Scientist: How does a binder cover a small nonpolar patch ringed by charges of both signs? That is the problem this site on a bacterial DUF302 domain-containing protein poses for a 91-residue minibinder.

Target: MTLATINYGILRNTSLGFDDAVETVTAVLAEEGFGILTQIDVQATLKKKLDVDRPKYLILGACNPNLANNVLNAEPWAGLLLPCNVVVQEIDGGTQIAFMDPEVIQRETHNAAVFDTACDAKERLTRAANSLPE

Starting binder: GFEELIRKIEKLKEKLDIEDARLAESALYHVKQFYENYQQGGLKGISLKEVEDFLRMLRRQKRMTKNPEAKKLYQELIEFFEELYEEVKAQ

Predicted structure:
């Protein structure tokens, strides 16, 4: 089964409703060692600040501590590209989930020492994406 | 040498799908950086740590690609940089 991709992410559609999708993606991330460190409720924020109505859009800052530590040891400024964001957004008929492609970290830093860790993170996020129900 | 490897990567990259082309572009960047350092300082311009890191990257890239031409190129790069490593170490 092939996941849809964009240049910087792995995309997955699910028929789950938004709240169930958030719960499910949180669980599959946890199975791969990623905890949620931050949440940004874009819909609520933009409504509050701009009085703009938008579909639900949540940014989850997912972190696998061992992988993050390895990246920071090799590339101290990688915090500019961390944590691995996961986007959950409402669409017609379900929910779309997008996982950051951790290989972006190696590509942007041009640091060969980051490559193995970035690939390991991508493998874990790909498994998490594949675990989501359609 | 460096120049030949650079030409080979550039030529192969044009024929690769986007995923393999990204890997090849990353390898190309590093080979060019090693070449520039070598031009400036010879073997003393080459860091063993950086060669080790690059070799580890190349070995994984070789395992990742399903393209036979790419696998051959990564193997050629690995052999070149393994030899470079030994030359720098012997210095």
């Amino acid at each position: 089964m092939t996941l849809a991709t964009i240049n910087y992410g792995i995309l997955r559609n699910t028929s789950l409703g938004f709240d169930d999708a958030v719960e499910t993606v949180t669980a599959v991330l946890a199975e791969e060692g990623f905890g949620i460190l931050t949440q940004i409720d874009v819909q609520a924020t933009l409504k509050k600040k701009l009085d703009v109505d938008r579909p639900k859009y949540l940014i989850l800052g997912a972190c696998n501590p061992n992988l993050a530590n390895n990246v920071l040891n090799a590339e101290p400024w990688a915090g500019l590209l961390l944590p691995c964001n996961v986007v959950v957004q409402e669409i017609d008929g379900g929910t779309q989930i997008a996982f950051m492609d951790p290989e972006v970290i190696q590509r942007e830093t041009h640091n060969a020492a980051v490559f193995d860790t970035a690939c390991d993170a991508k493998e874990r996020l790909t498994r998490a994406a594949n675990s989501l129900p359609e | 040498g460096f120049e030949e490897l650079i030409r080979k990567i550039e030529k192969l990259k044009e024929k690769l799908d986007i995923e393999d082309a990204r890997l090849a572009e990353s390898a190309l960047y590093h080979v060019k950086q090693f070449y520039e350092n070598y031009q400036q300082g010879g073997l003393k311009g080459i860091s063993l740590k950086e060669v080790e890191d690059f070799l580890r990257m190349l070995r994984r890239q070789k395992r990742m690609t399903k393209n036979p031409e790419a696998k051959k190129l990564y193997q050629e790069l690995i052999e070149f940089f393994e030899e470079l490593y030994e030359e720098v170490k012997a210095q």

Colleague: Nothing here has been made or tested; structures and outcomes alike are computed. The binder's helices 2 and 3 cover the target's A112, F115 and C119, with polar residues around them.

Scientist: What does R22L+H30Y+R56T+R60M do to binding strength?

Colleague: Predicted strength decreases. In the baseline, binder R22 hydrogen-bonds to target N7, H30 rests on target A112, R56 grazes target D116, and R60 forms salt bridges with target D116, D120 and E123. The variant cannot be placed reliably. Methionine cannot make those bridges, but any of the four replacements could be responsible.

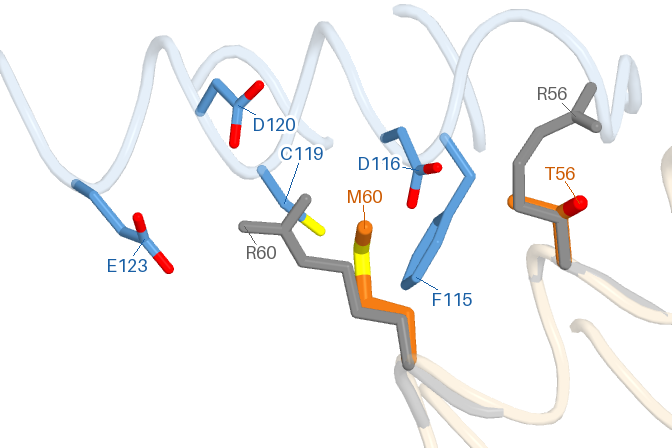
R60M and R56T overlaid on the baseline pose near target F115, D116, D120 and E123, with old side chains gray, new ones orange and target residues blue. Dashes in these pictures mark polar contacts in a single prediction; the text goes by what most predictions agree on, which may be fewer bonds.

Scientist: Is complex formation favoured or disfavoured by R22Y alone?

Colleague: Disfavoured, in the prediction. Binder R22, on helix 2, bonds to target N7 despite the like charge of target R107 nearby. Tyrosine yields no dependable pose; perhaps its rigid ring fits this polar edge poorly.

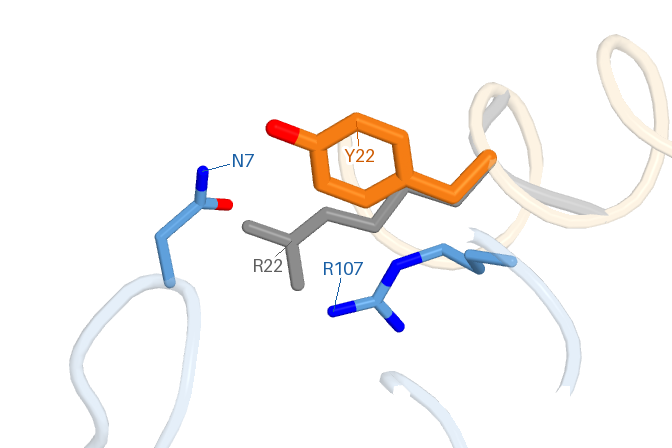
R22Y overlaid on the baseline pose, beside target N7 and R107.

Scientist: Give me a call on R56Y: keep, cut, or indifferent?

Colleague: Cut; modelled binding worsens. Binder R56, on helix 3, only brushes target D116, and the variant's placement is uncertain, so the contacts don't explain the loss.

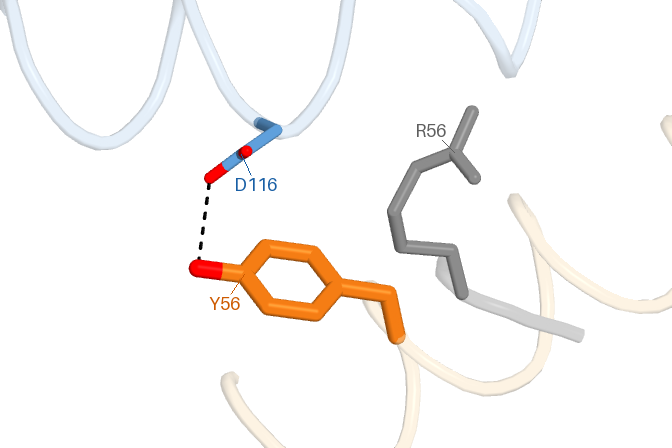
R56Y beside target D116.

Scientist: After E19Q, how well does it bind?

Colleague: About as well as before, by prediction, so the baseline stays. Binder E19, on helix 2, hardly reaches target K122, leaving little to lose. Glutamine makes no lasting contact, while binder H30 gains a hydrogen bond to target Q106.

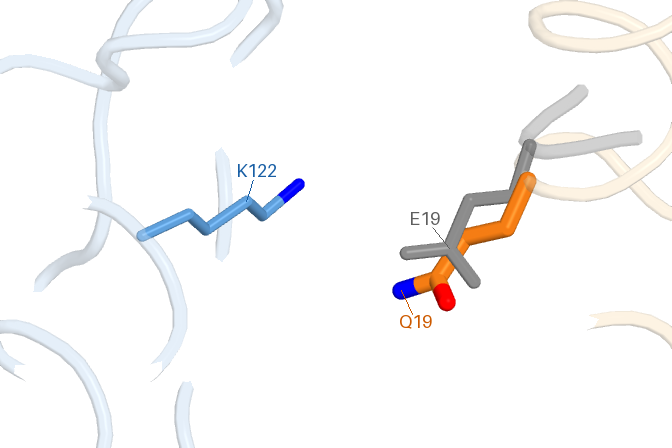
E19Q beside target K122.

Scientist: What is the impact of L23R?

Colleague: Predicted binding strength increases greatly, making this the baseline. On helix 2, leucine lies against target F115. Arginine preserves that packing and adds a salt bridge to target E103, despite nearby target K122, which now pairs with binder E19. Its hydrocarbon stem and charged tip seem suited to the patch's boundary.

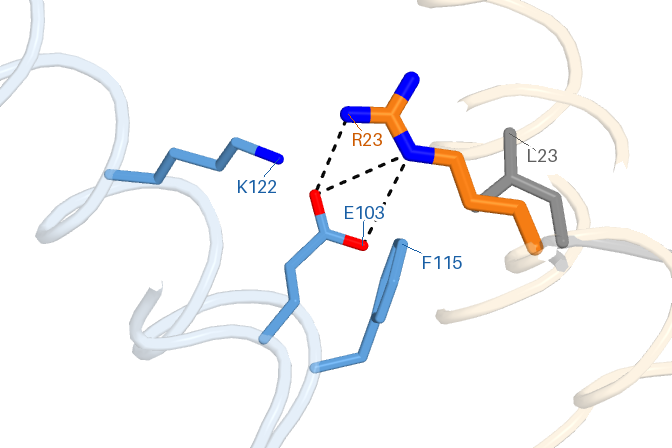
L23R among target E103, F115 and K122.

Scientist: Does I18Q+Y29W+Q61A+K62R favour or disfavour the complex?

Colleague: It favours the modelled complex, and all four carry forward. Tryptophan, like tyrosine, leans on target H110, perhaps benefiting from its broader ring. Binder Q18 loses isoleucine's faint touch on target N7, A61 has less contact with target F115 than glutamine does, and position 62 stays unengaged. Binder R22 also stops packing against N7. No replacement can take sole credit.

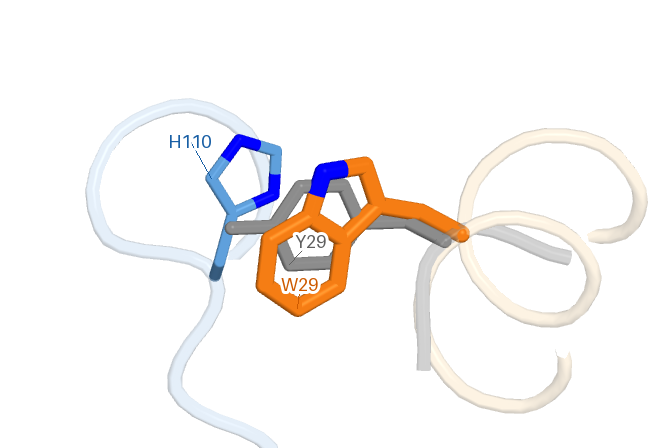
Y29W beside target H110.

Scientist: Keep or cut D53L?

Colleague: Cut; predicted binding worsens sharply. Binder D53, on helix 3, sits against target A112 and A113. Leucine might seem a natural partner for alanines, yet no trustworthy pose emerges. Aspartate's size or polarity may matter.

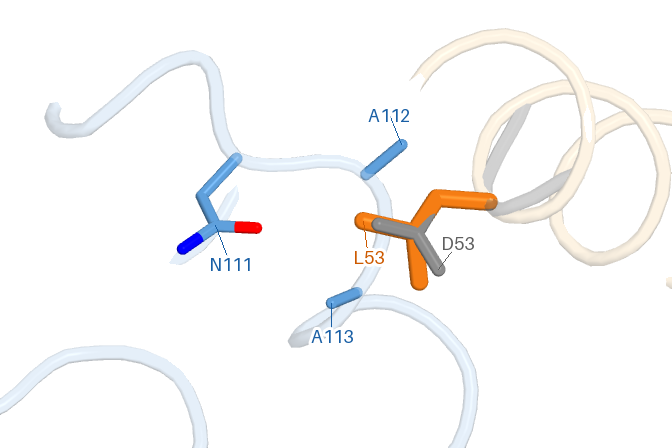
D53L overlaid on the baseline pose, near target N111, A112 and A113.

Scientist: How well does it bind after R22N+W29Q+D53I+F54I?

Colleague: Much less well, the prediction suggests. These replace binder residues meeting target N7 and R107, H110, and the alanine pair, though F54 only skims A112. Without a credible pose the cause is unclear, but losing D53 is again a suspect.

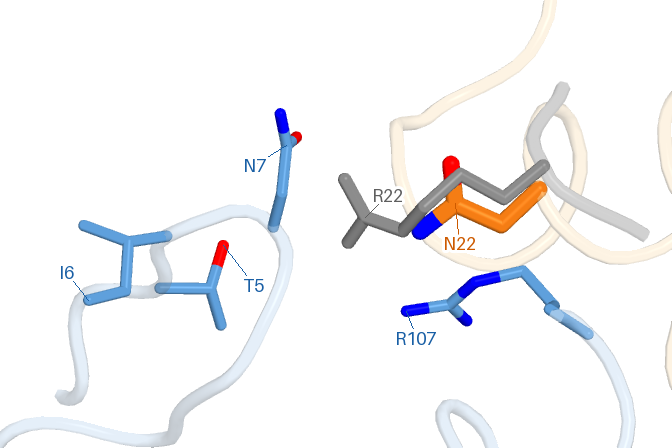
R22N overlaid on the baseline pose, near target T5, I6, N7 and R107.

Scientist: How does R22D+H30Y+F54Y+R60H affect binding strength?

Colleague: Computed strength decreases steeply, and the binder's position is unresolved. In the baseline, its R22 bonds to target N7, while H30 and, faintly, F54 touch target A112. Histidine, short and mostly neutral, probably cannot reproduce R60's salt bridges, though its effect isn't isolated.

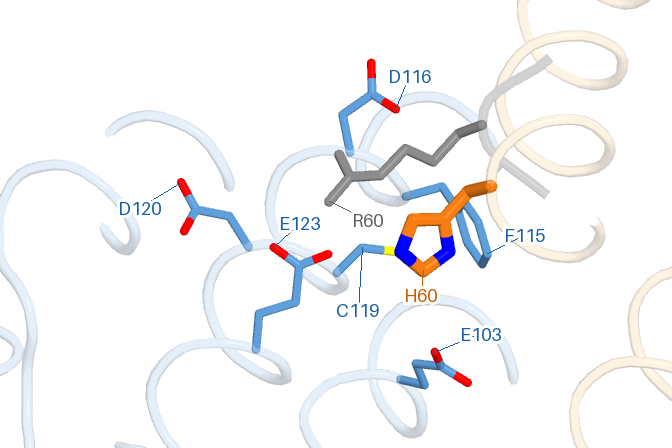
R60H among target F115, D116, C119, D120 and E123.

Scientist: Is complex formation favoured or disfavoured by R60W alone?

Colleague: Strongly disfavoured in the prediction, with no settled pose. Besides its salt bridges, binder R60 lies across target F115 and C119 and hydrogen-bonds to the D116 backbone. Tryptophan offers nonpolar surface without charge, suggesting that this acidic stretch needs a long cation.

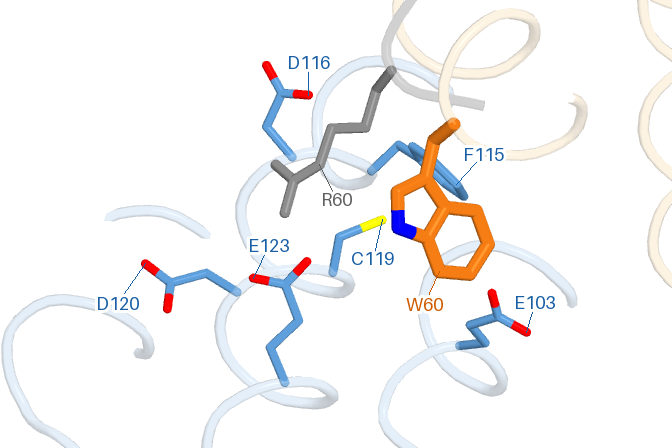
R60W among target F115, D116, C119, D120 and E123.

Scientist: Your call on E19D+R23M+D53G+M57Q?

Colleague: Cut; expected binding is far worse, and the arrangement is uncertain. Aspartate retains the charge facing target K122, but methionine cannot bridge to target E103. Glycine removes the side chain against the target's alanines, and glutamine brings polarity where binder M57 covers target A112 and F115. Several losses may combine.

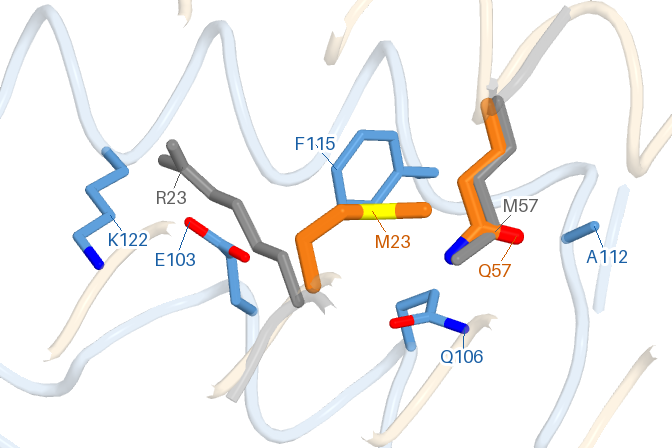
M57Q and R23M overlaid on the baseline pose, near target E103, Q106, A112 and F115.

Scientist: And how does it bind after E19D+R23P+H30S+D53T?

Colleague: Far less well, by prediction, with no clear docking geometry. Proline cannot pair with target E103 and may distort helix 2. Serine offers target H110 and A112 less surface than histidine, and binder D53 is lost again. Their shares cannot be separated.

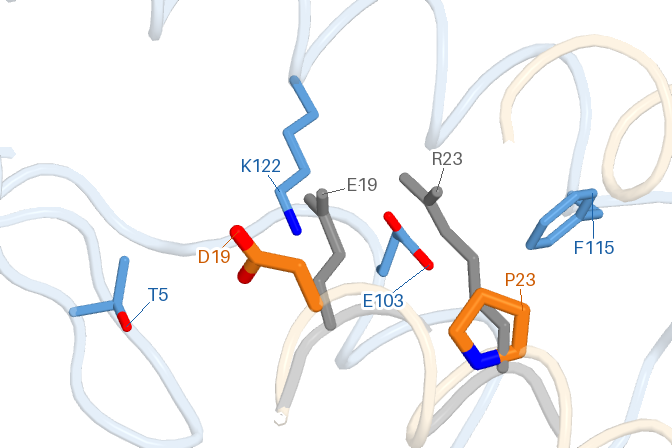
R23P and E19D overlaid on the baseline pose, near target E103, F115 and K122.

Scientist: What is the effect of R22Q+Q33K?

Colleague: Predicted binding strength increases, and both join the baseline. Binder Q22 hydrogen-bonds to the backbone of target N7 and still rests against target R107, now without a like charge. Position 33 makes no persistent contact either way, so relieved repulsion is plausible, though unproven.

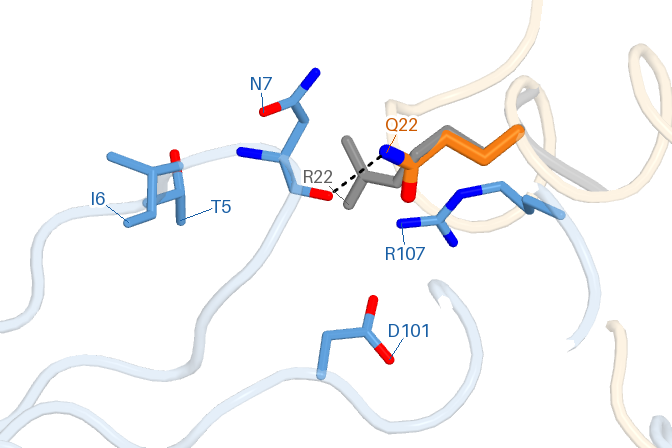
R22Q near target I6, N7, D101 and R107.

Scientist: Does E19D by itself favour or disfavour the complex?

Colleague: Neither; predicted formation is about the same, so the baseline keeps E19. Aspartate holds the salt bridge to target K122 and avoids glutamate's closeness to target E103, with no evident benefit.

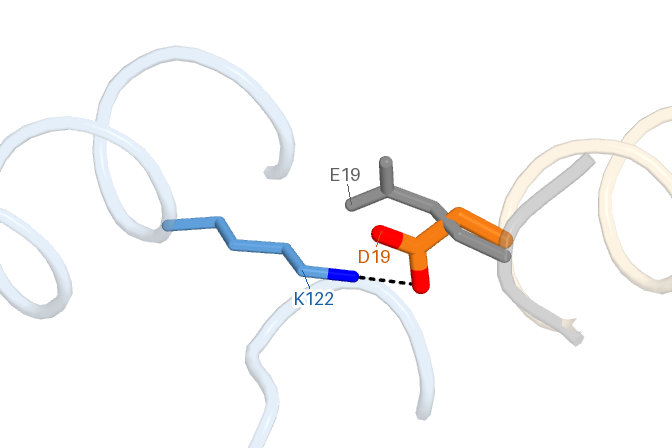
E19D beside target K122.

Scientist: Keep, cut, or indifferent on E19K?

Colleague: Cut; computed binding worsens. The salt bridge to target K122 gives way to a glancing contact between lysines. Since neutral glutamine is tolerated in the starting design, repulsion may contribute, although the baselines differ.

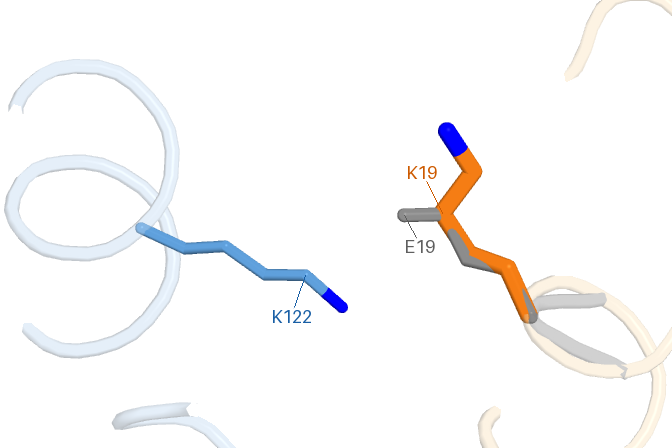
E19K beside target K122.

Scientist: After E14P+E19D+S26E+H30F, how well does it bind?

Colleague: Better than before, by prediction, and all four are kept. Binder S26 hydrogen-bonds to target Q106; the longer glutamate also packs against it and bonds to target H110. Phenylalanine takes over histidine's contacts with target H110 and A112. Binder D19 keeps the K122 bridge, though near target D101; position 14, on helix 1, stays off the interface; and binder M57 loses contact with Q106. The added bond may help, but it isn't isolated.

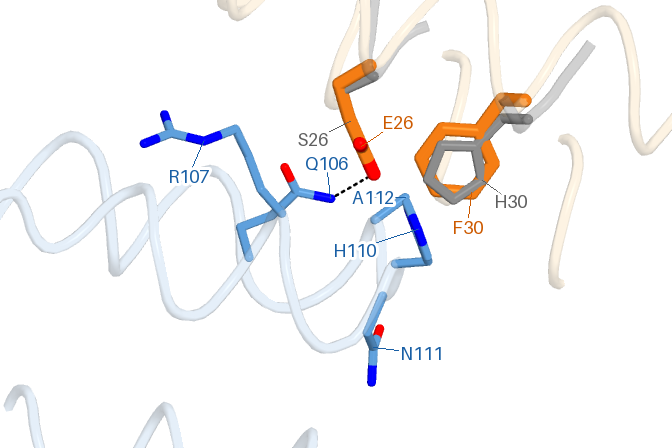
H30F and S26E near target Q106, H110 and A112.

Scientist: Which design is best overall?

Colleague: That last variant, predicted to bind far better than the start: GFEELIRKIEKLKPKLDQDDAQRAEEALWFVKKFYENYQQGGLKGISLKEVEDFLRMLRRARRMTKNPEAKKLYQELIEFFEELYEEVKAQ

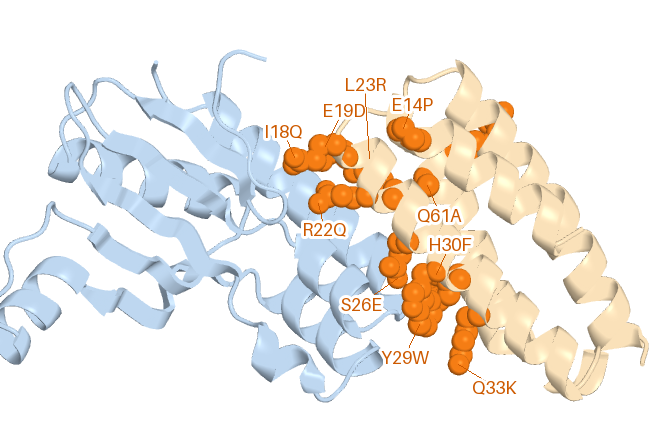
The final complex, with the target pale blue, the binder pale orange and side chains that differ from the start as orange spheres.

Scientist: So what does this target want?

Colleague: The predictions favour arginines at binder positions 23 and 60, packing against target F115 while reaching neighbouring acids, and aspartate at 53 against the alanines. Single replacements support all three. Binder M57, A61 and M64 complete the nonpolar cover over F115.

With evidence only from combined replacements, they also favour neutral, hydrogen-bonding Q22 beside target N7 and R107, E26 reaching target Q106 and H110, and aromatic W29 and F30 against H110. Either acid at binder position 19 suits target K122. They argue against lysine at 19, tyrosine at 22 or 56, leucine at 53, and giving up either key arginine.